User: The target is a bacterial PhoU domain-containing protein, possibly a single domain of it.

Target sequence: MDPFPFPPDFDELVKTVHAMVDDSLNALVKQDAVLARSVCKADDRVDEINAATYERMQHVIREDPTTVDRAICMISVSRHLERIADQATNIAEDVVFMVEGEIIRHNP

Starting minibinder: QIRERIYKKALKLVKDAIKFTKIALELAKESGDEDLYEYFKEYLEIDEENLRIIKEELKKIEQ

What is the site like?

Expert: It is mostly helical. The binder's first helix lies along hydrophobic target residues, including Val21, Leu28, Ile84, Ile91 and Met98, with polar Gln87, Asn90 and Asp94 alongside. Its second helix meets the target's Phe10, Val14, His18, Asp22 and Leu25, and both helices reach Phe6 in a target loop. All structures and binding effects here are computed, not measured.

User: Taking the starting binder as the parent sequence, what does Ile6Tyr + Tyr43Thr do?

Expert: The predicted effect is strongly negative. Binder Tyr6 keeps isoleucine's contacts with the target's Leu28, Asp94 and Met98, but binder Arg3 loses Met98. Thr43 still touches target His18, without tyrosine's hydrogen bond to its backbone. Crowding at position 6 or shortening at 43 could be responsible.

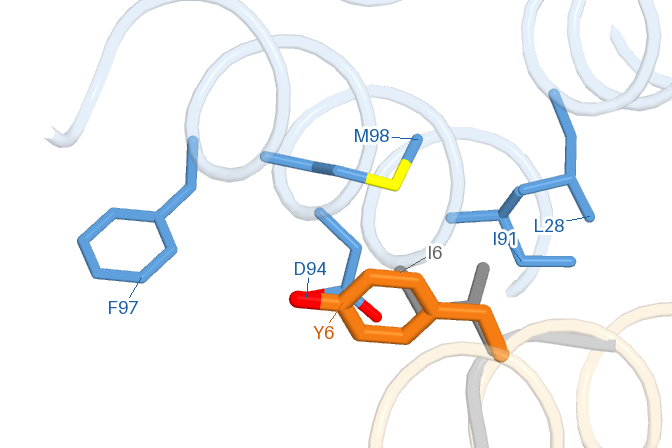
Ile6Tyr near target Leu28, Asp94 and Met98, with the old side chain gray, the new one orange and target residues blue. Here and below, any dashes link polar atoms that lie close in one sampled model; only those that persist from model to model count as bonds in the text.

User: What about Leu13Phe + Leu27Ile?

Expert: This variant is computed to be unfavorable. Binder Phe13 retains leucine's contacts with target Val21, Gln87, Ala88 and Ile91 and adds Leu25 and Ile84, while position 27 trades target Phe6 for Cys73. The ring may fit poorly despite touching more, or the lost loop contact may matter.

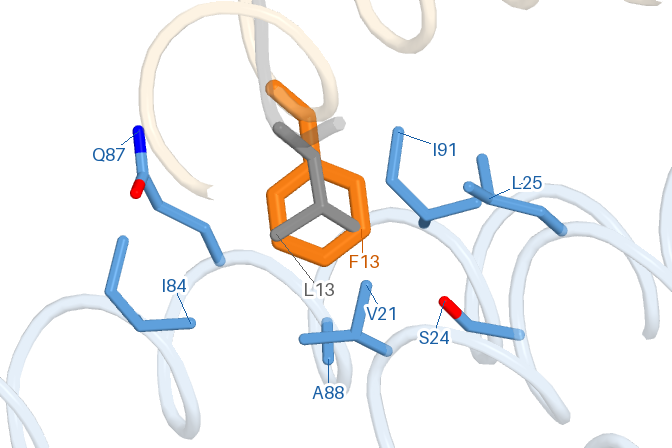
Leu13Phe among target Val21, Leu25, Ile84 and Ile91.

User: And Glu30Gln + Phe40Trp?

Expert: The predicted effect is neutral. Binder Trp40 rests on target Val14 and His18, as phenylalanine does. Position 30 gives up a faint touch on target Pro3, and binder Leu36 loses target Phe6. The parent sequence stays.

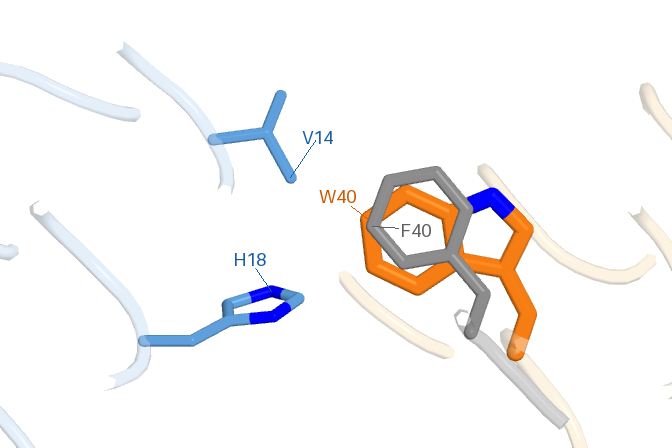
Phe40Trp beside target Val14 and His18.

User: How does Leu36Arg fare?

Expert: It is computed to be favorable and joins the parent sequence. Leucine in the binder's second helix contacts target Phe6 and Phe10. Arginine keeps Phe6 and forms a salt bridge with target Asp11. Its long chain probably suits this spot by lying against a ring while delivering a positive charge to the nearby acid.

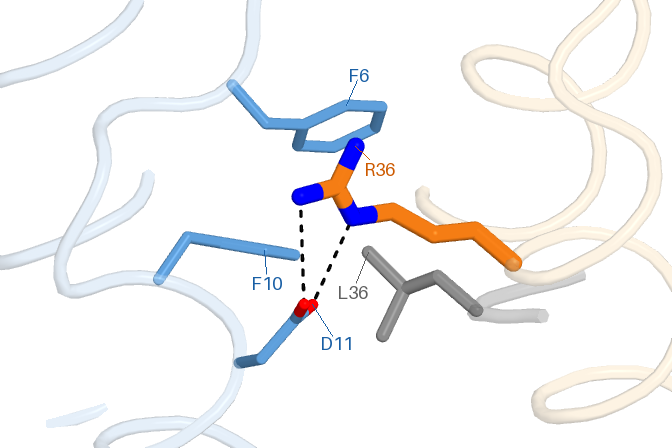
Leu36Arg with target Phe6, Phe10 and Asp11.

User: What comes of Ala17Thr + Ile46Val?

Expert: The prediction is essentially unchanged, so neither is kept. Binder position 17 goes from grazing target Ile84 to packing against Val21, and position 46 from grazing Asp22 to packing against His18. Binder Tyr39 switches its hydrogen bond from target His18 to Asp11 and loses some packing, so gains and losses may cancel.

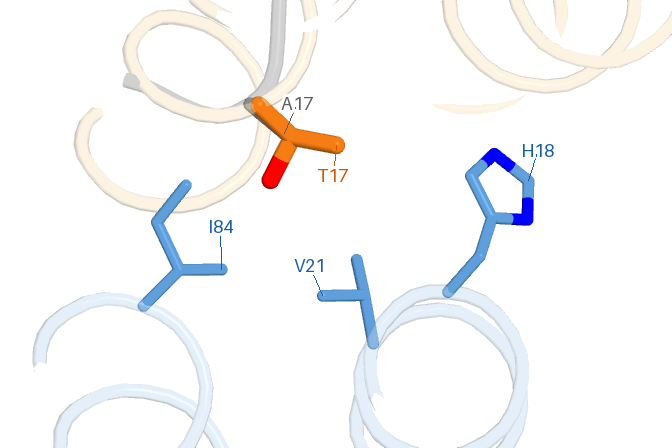
Ala17Thr near target His18, Val21 and Ile84.

User: And Ile2Met on its own?

Expert: Its predicted effect is neutral, and it is not carried forward. Isoleucine at the binder's tip has no stable partner, whereas methionine reaches target Phe97 and Met98. Such peripheral contact apparently adds little.

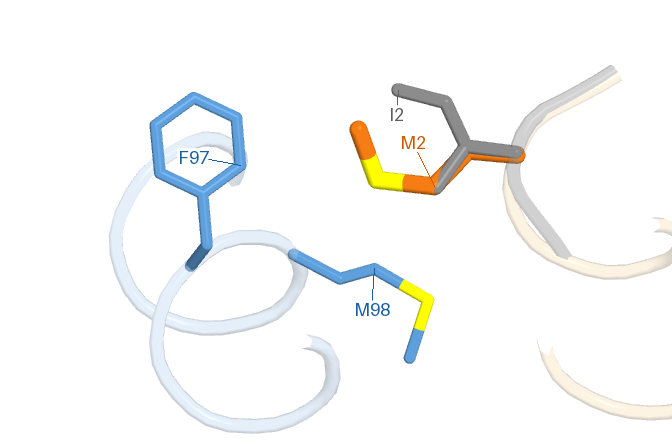
Ile2Met beside target Phe97 and Met98.

User: What does Asp16Ala + Leu27Glu do?

Expert: It is computed to make no real difference, leaving the parent sequence as it is. Binder Ala16 cannot make aspartate's hydrogen bond to target Gln87, and Glu27 loses leucine's light touch on target Phe6. Binder Tyr43 also lets go of target Asp22. These contacts seem dispensable here.

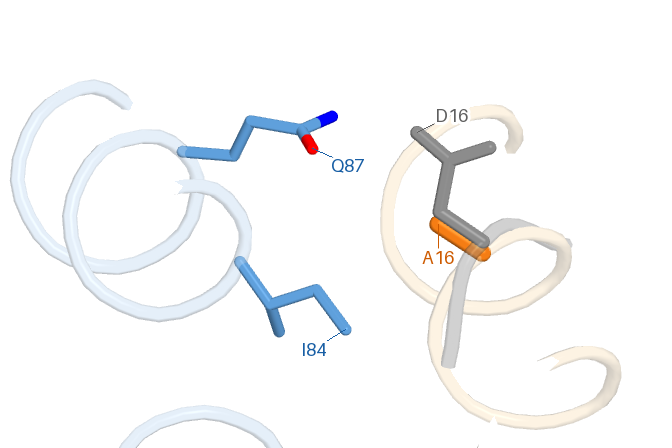
Asp16Ala near target Ile84 and Gln87.

User: How about Lys12Arg + Ala28Phe?

Expert: The predicted effect is neutral, and the pair is dropped. Binder position 12 only brushes target Gln87 with either side chain. Phe28 packs against target Phe6 and Phe10, where alanine hardly reaches Phe6. Binder Tyr39 meanwhile shifts from target Lys15 and His18 to Asp11, perhaps offsetting the added packing.

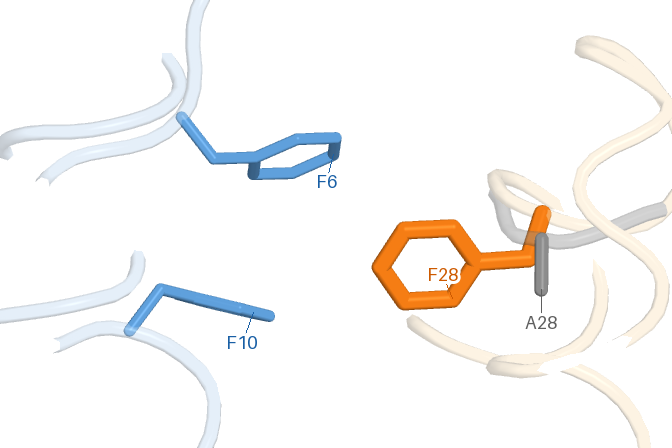
Ala28Phe with target Phe6 and Phe10.

User: And Arg3Leu + Lys12Ala?

Expert: This variant is computed to be level with the parent sequence, which stands. Binder Leu3 contacts target Met98 just as arginine does, and Ala12, like lysine, only skims target Gln87. Binder Asp16 moves its hydrogen bond from target Gln87 to His80. Neither positive charge appears essential.

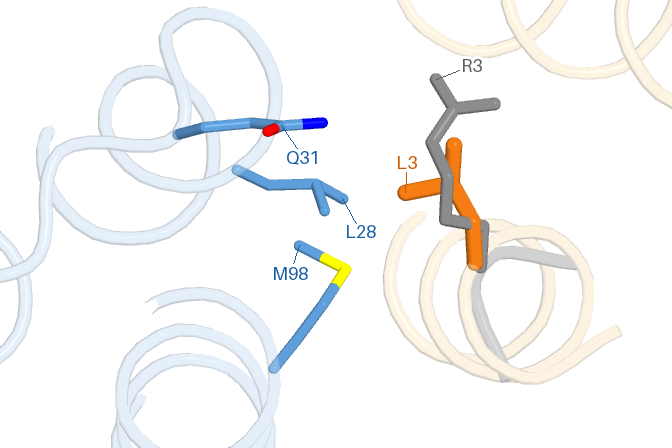
Arg3Leu near target Leu28, Gln31 and Met98.

User: What happens with Arg36Tyr + Tyr43Glu?

Expert: The predicted effect is negligible, so neither mutation stays. Binder Tyr36 replaces the salt bridge to target Asp11 with a hydrogen bond to its backbone, and packs against Phe6 and Phe10. Glu43 hydrogen-bonds to target His18 but loses tyrosine's contacts with Asp22. The new interactions may roughly replace the old.

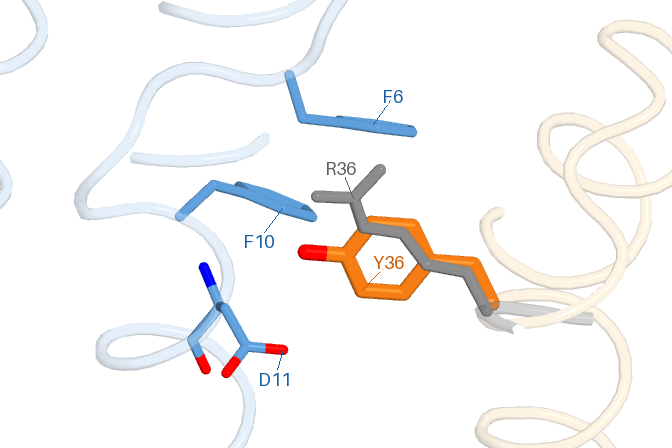
Arg36Tyr with target Phe6, Phe10 and Asp11.

User: And Ala17Val + Arg36Leu?

Expert: The pair is computed to be neutral and is not adopted. Binder Leu36 gives up the salt bridge to target Asp11 and regains Phe10. Val17 packs against target Val21 and Ile84, where alanine only grazes Ile84. Since arginine outperforms leucine as a single mutation, valine's packing may be compensating.

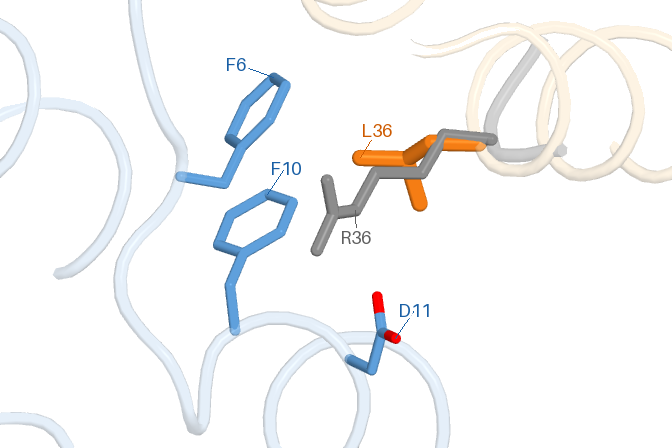
Arg36Leu near target Phe6, Phe10 and Asp11.

User: What does Ile6Thr + Phe40Trp give?

Expert: Here the predicted effect is negative. Binder Thr6 keeps target Leu28, Asp94 and Met98 and adds a hydrogen bond to Asp94, but brings a polar group to a largely greasy patch. Trp40 holds target Val14 while losing Phe10 and His18. Its earlier appearance in a neutral variant casts suspicion on Thr6, although the parent sequence differs and neither mutation is isolated.

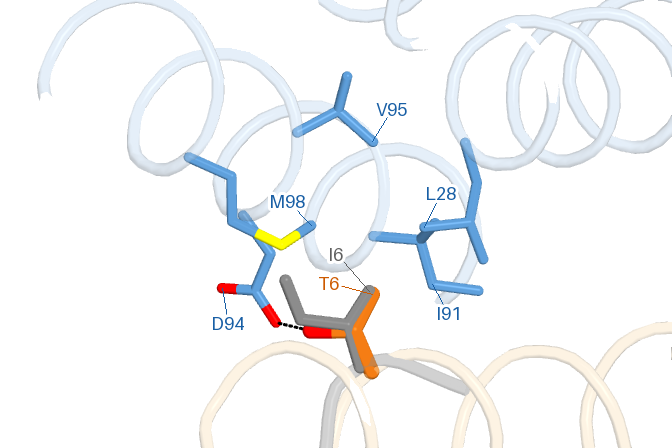
Ile6Thr among target Leu28, Ile91, Asp94 and Met98.

User: How does Ala24Met + Ser31Leu fare?

Expert: The predicted effect is positive, and both enter the parent sequence. Binder Met24 reaches target Val77, where alanine has no steady contact. Leu31 packs against target Phe4 and Phe6, which serine only brushes. Binder Tyr39 also shifts toward target Asp11. Longer nonpolar side chains plausibly cover exposed hydrophobic surface, though the credit cannot be divided between them.

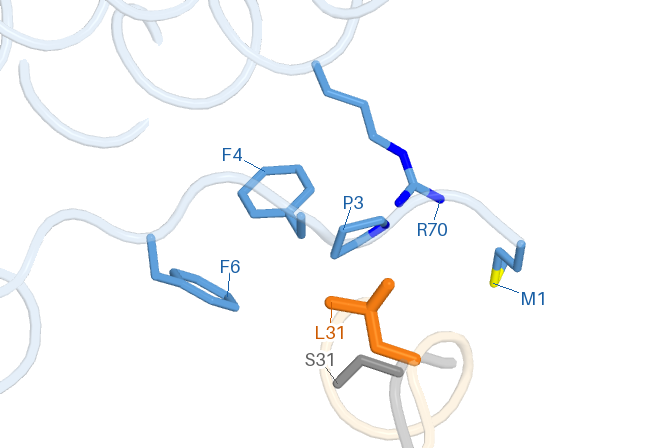
Ser31Leu beside target Pro3, Phe4 and Phe6.

User: What about Tyr43Arg + Arg52Lys?

Expert: No clear change is computed, and the parent sequence stays. Binder Arg43 remains against target His18 and forms a salt bridge with Asp22, but loses tyrosine's packing on Val14 and its hydrogen bond to the His18 backbone. That looks like an even trade. Binder position 52 has no lasting target contact either way.

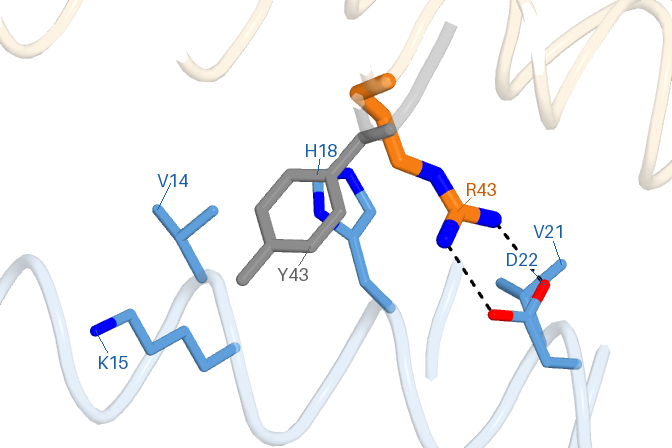
Tyr43Arg near target Val14, His18 and Asp22.

User: And Ile2Asn + Arg3Tyr?

Expert: The predicted effect is neutral, so neither is retained. Binder Asn2 loses the contact that isoleucine now makes with target Met98. Tyr3 keeps arginine's contact with Met98 and adds packing and a hydrogen bond with target Gln31. This end of the helix seems tolerant.

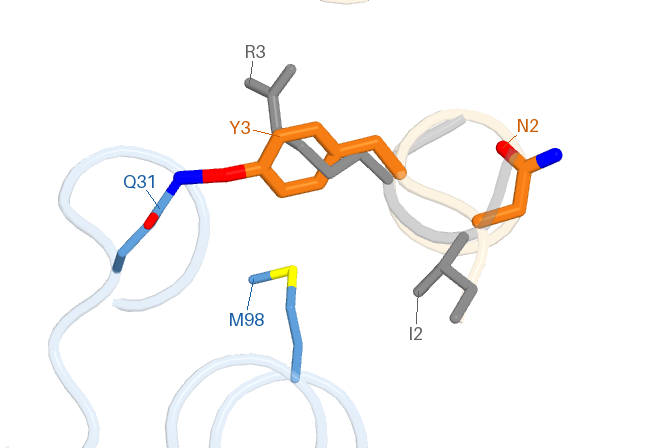
Ile2Asn + Arg3Tyr near target Gln31 and Met98.

User: What does Ile54Val do?

Expert: It is computed to be neutral and is not kept. Binder Ile54 packs against target Leu25, which the shorter valine scarcely reaches, so that contact probably contributes little.

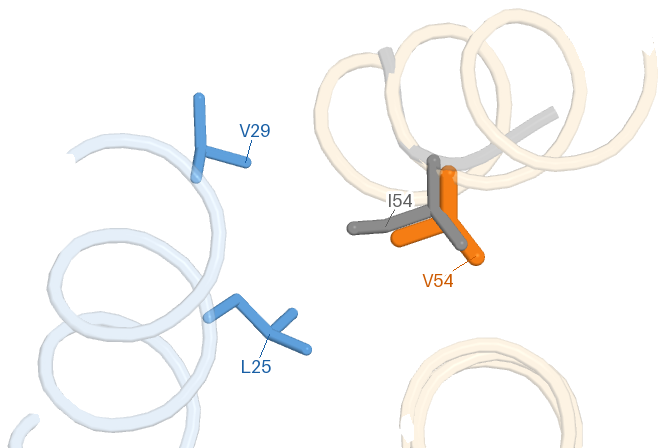
Ile54Val near target Leu25 and Val29.

User: Which design is best overall?

Expert: The one carrying Ala24Met + Ser31Leu + Leu36Arg. Its predicted binding is far better than the starting binder's, and its modelled interface is confident.

Final sequence: QIRERIYKKALKLVKDAIKFTKIMLELAKELGDEDRYEYFKEYLEIDEENLRIIKEELKKIEQ

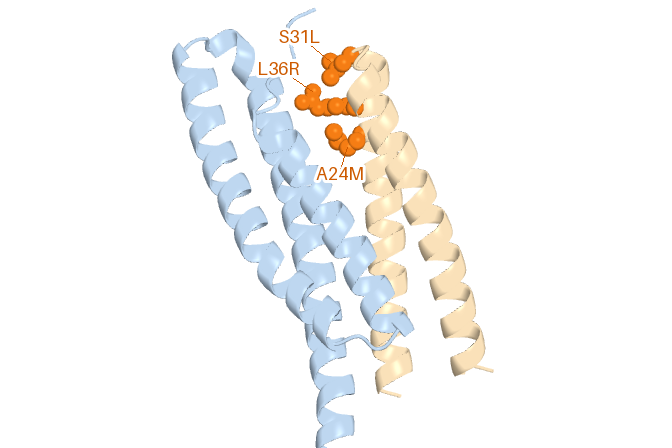
The final complex, with the target pale blue, the binder pale orange and side chains that differ from the start as orange spheres.

User: What does this target want from a binder?

Expert: The predictions favor a hydrophobic first helix with polar partners along its edge. Binder Ile6 meets target Leu28 and Met98, Leu13 meets Val21 and Ile91, and Phe20 meets Val77, Leu81 and Ile84, while binder Lys9 pairs with target Asp94. Phe20 and Lys9 are never varied, so their importance is inferred from contacts alone. On the second helix, aromatic residues at 39, 40 and 43 cover target Val14 and its neighbors, and binder Asn50 hydrogen-bonds to target Asp22.

The predicted gains lie around the target's N-terminal phenylalanines and nearby Val77. They favor longer nonpolar side chains at binder positions 24 and 31 together, and arginine at 36 to reach target Asp11.

Medium aliphatic side chains look safest at binder positions 6 and 13. Variants with tyrosine or threonine at 6, or phenylalanine at 13, are computed to be unfavorable, though each carries a second mutation. Avoid judging by added contacts alone, since new ones at binder positions 2, 3 and 28 come with no predicted benefit.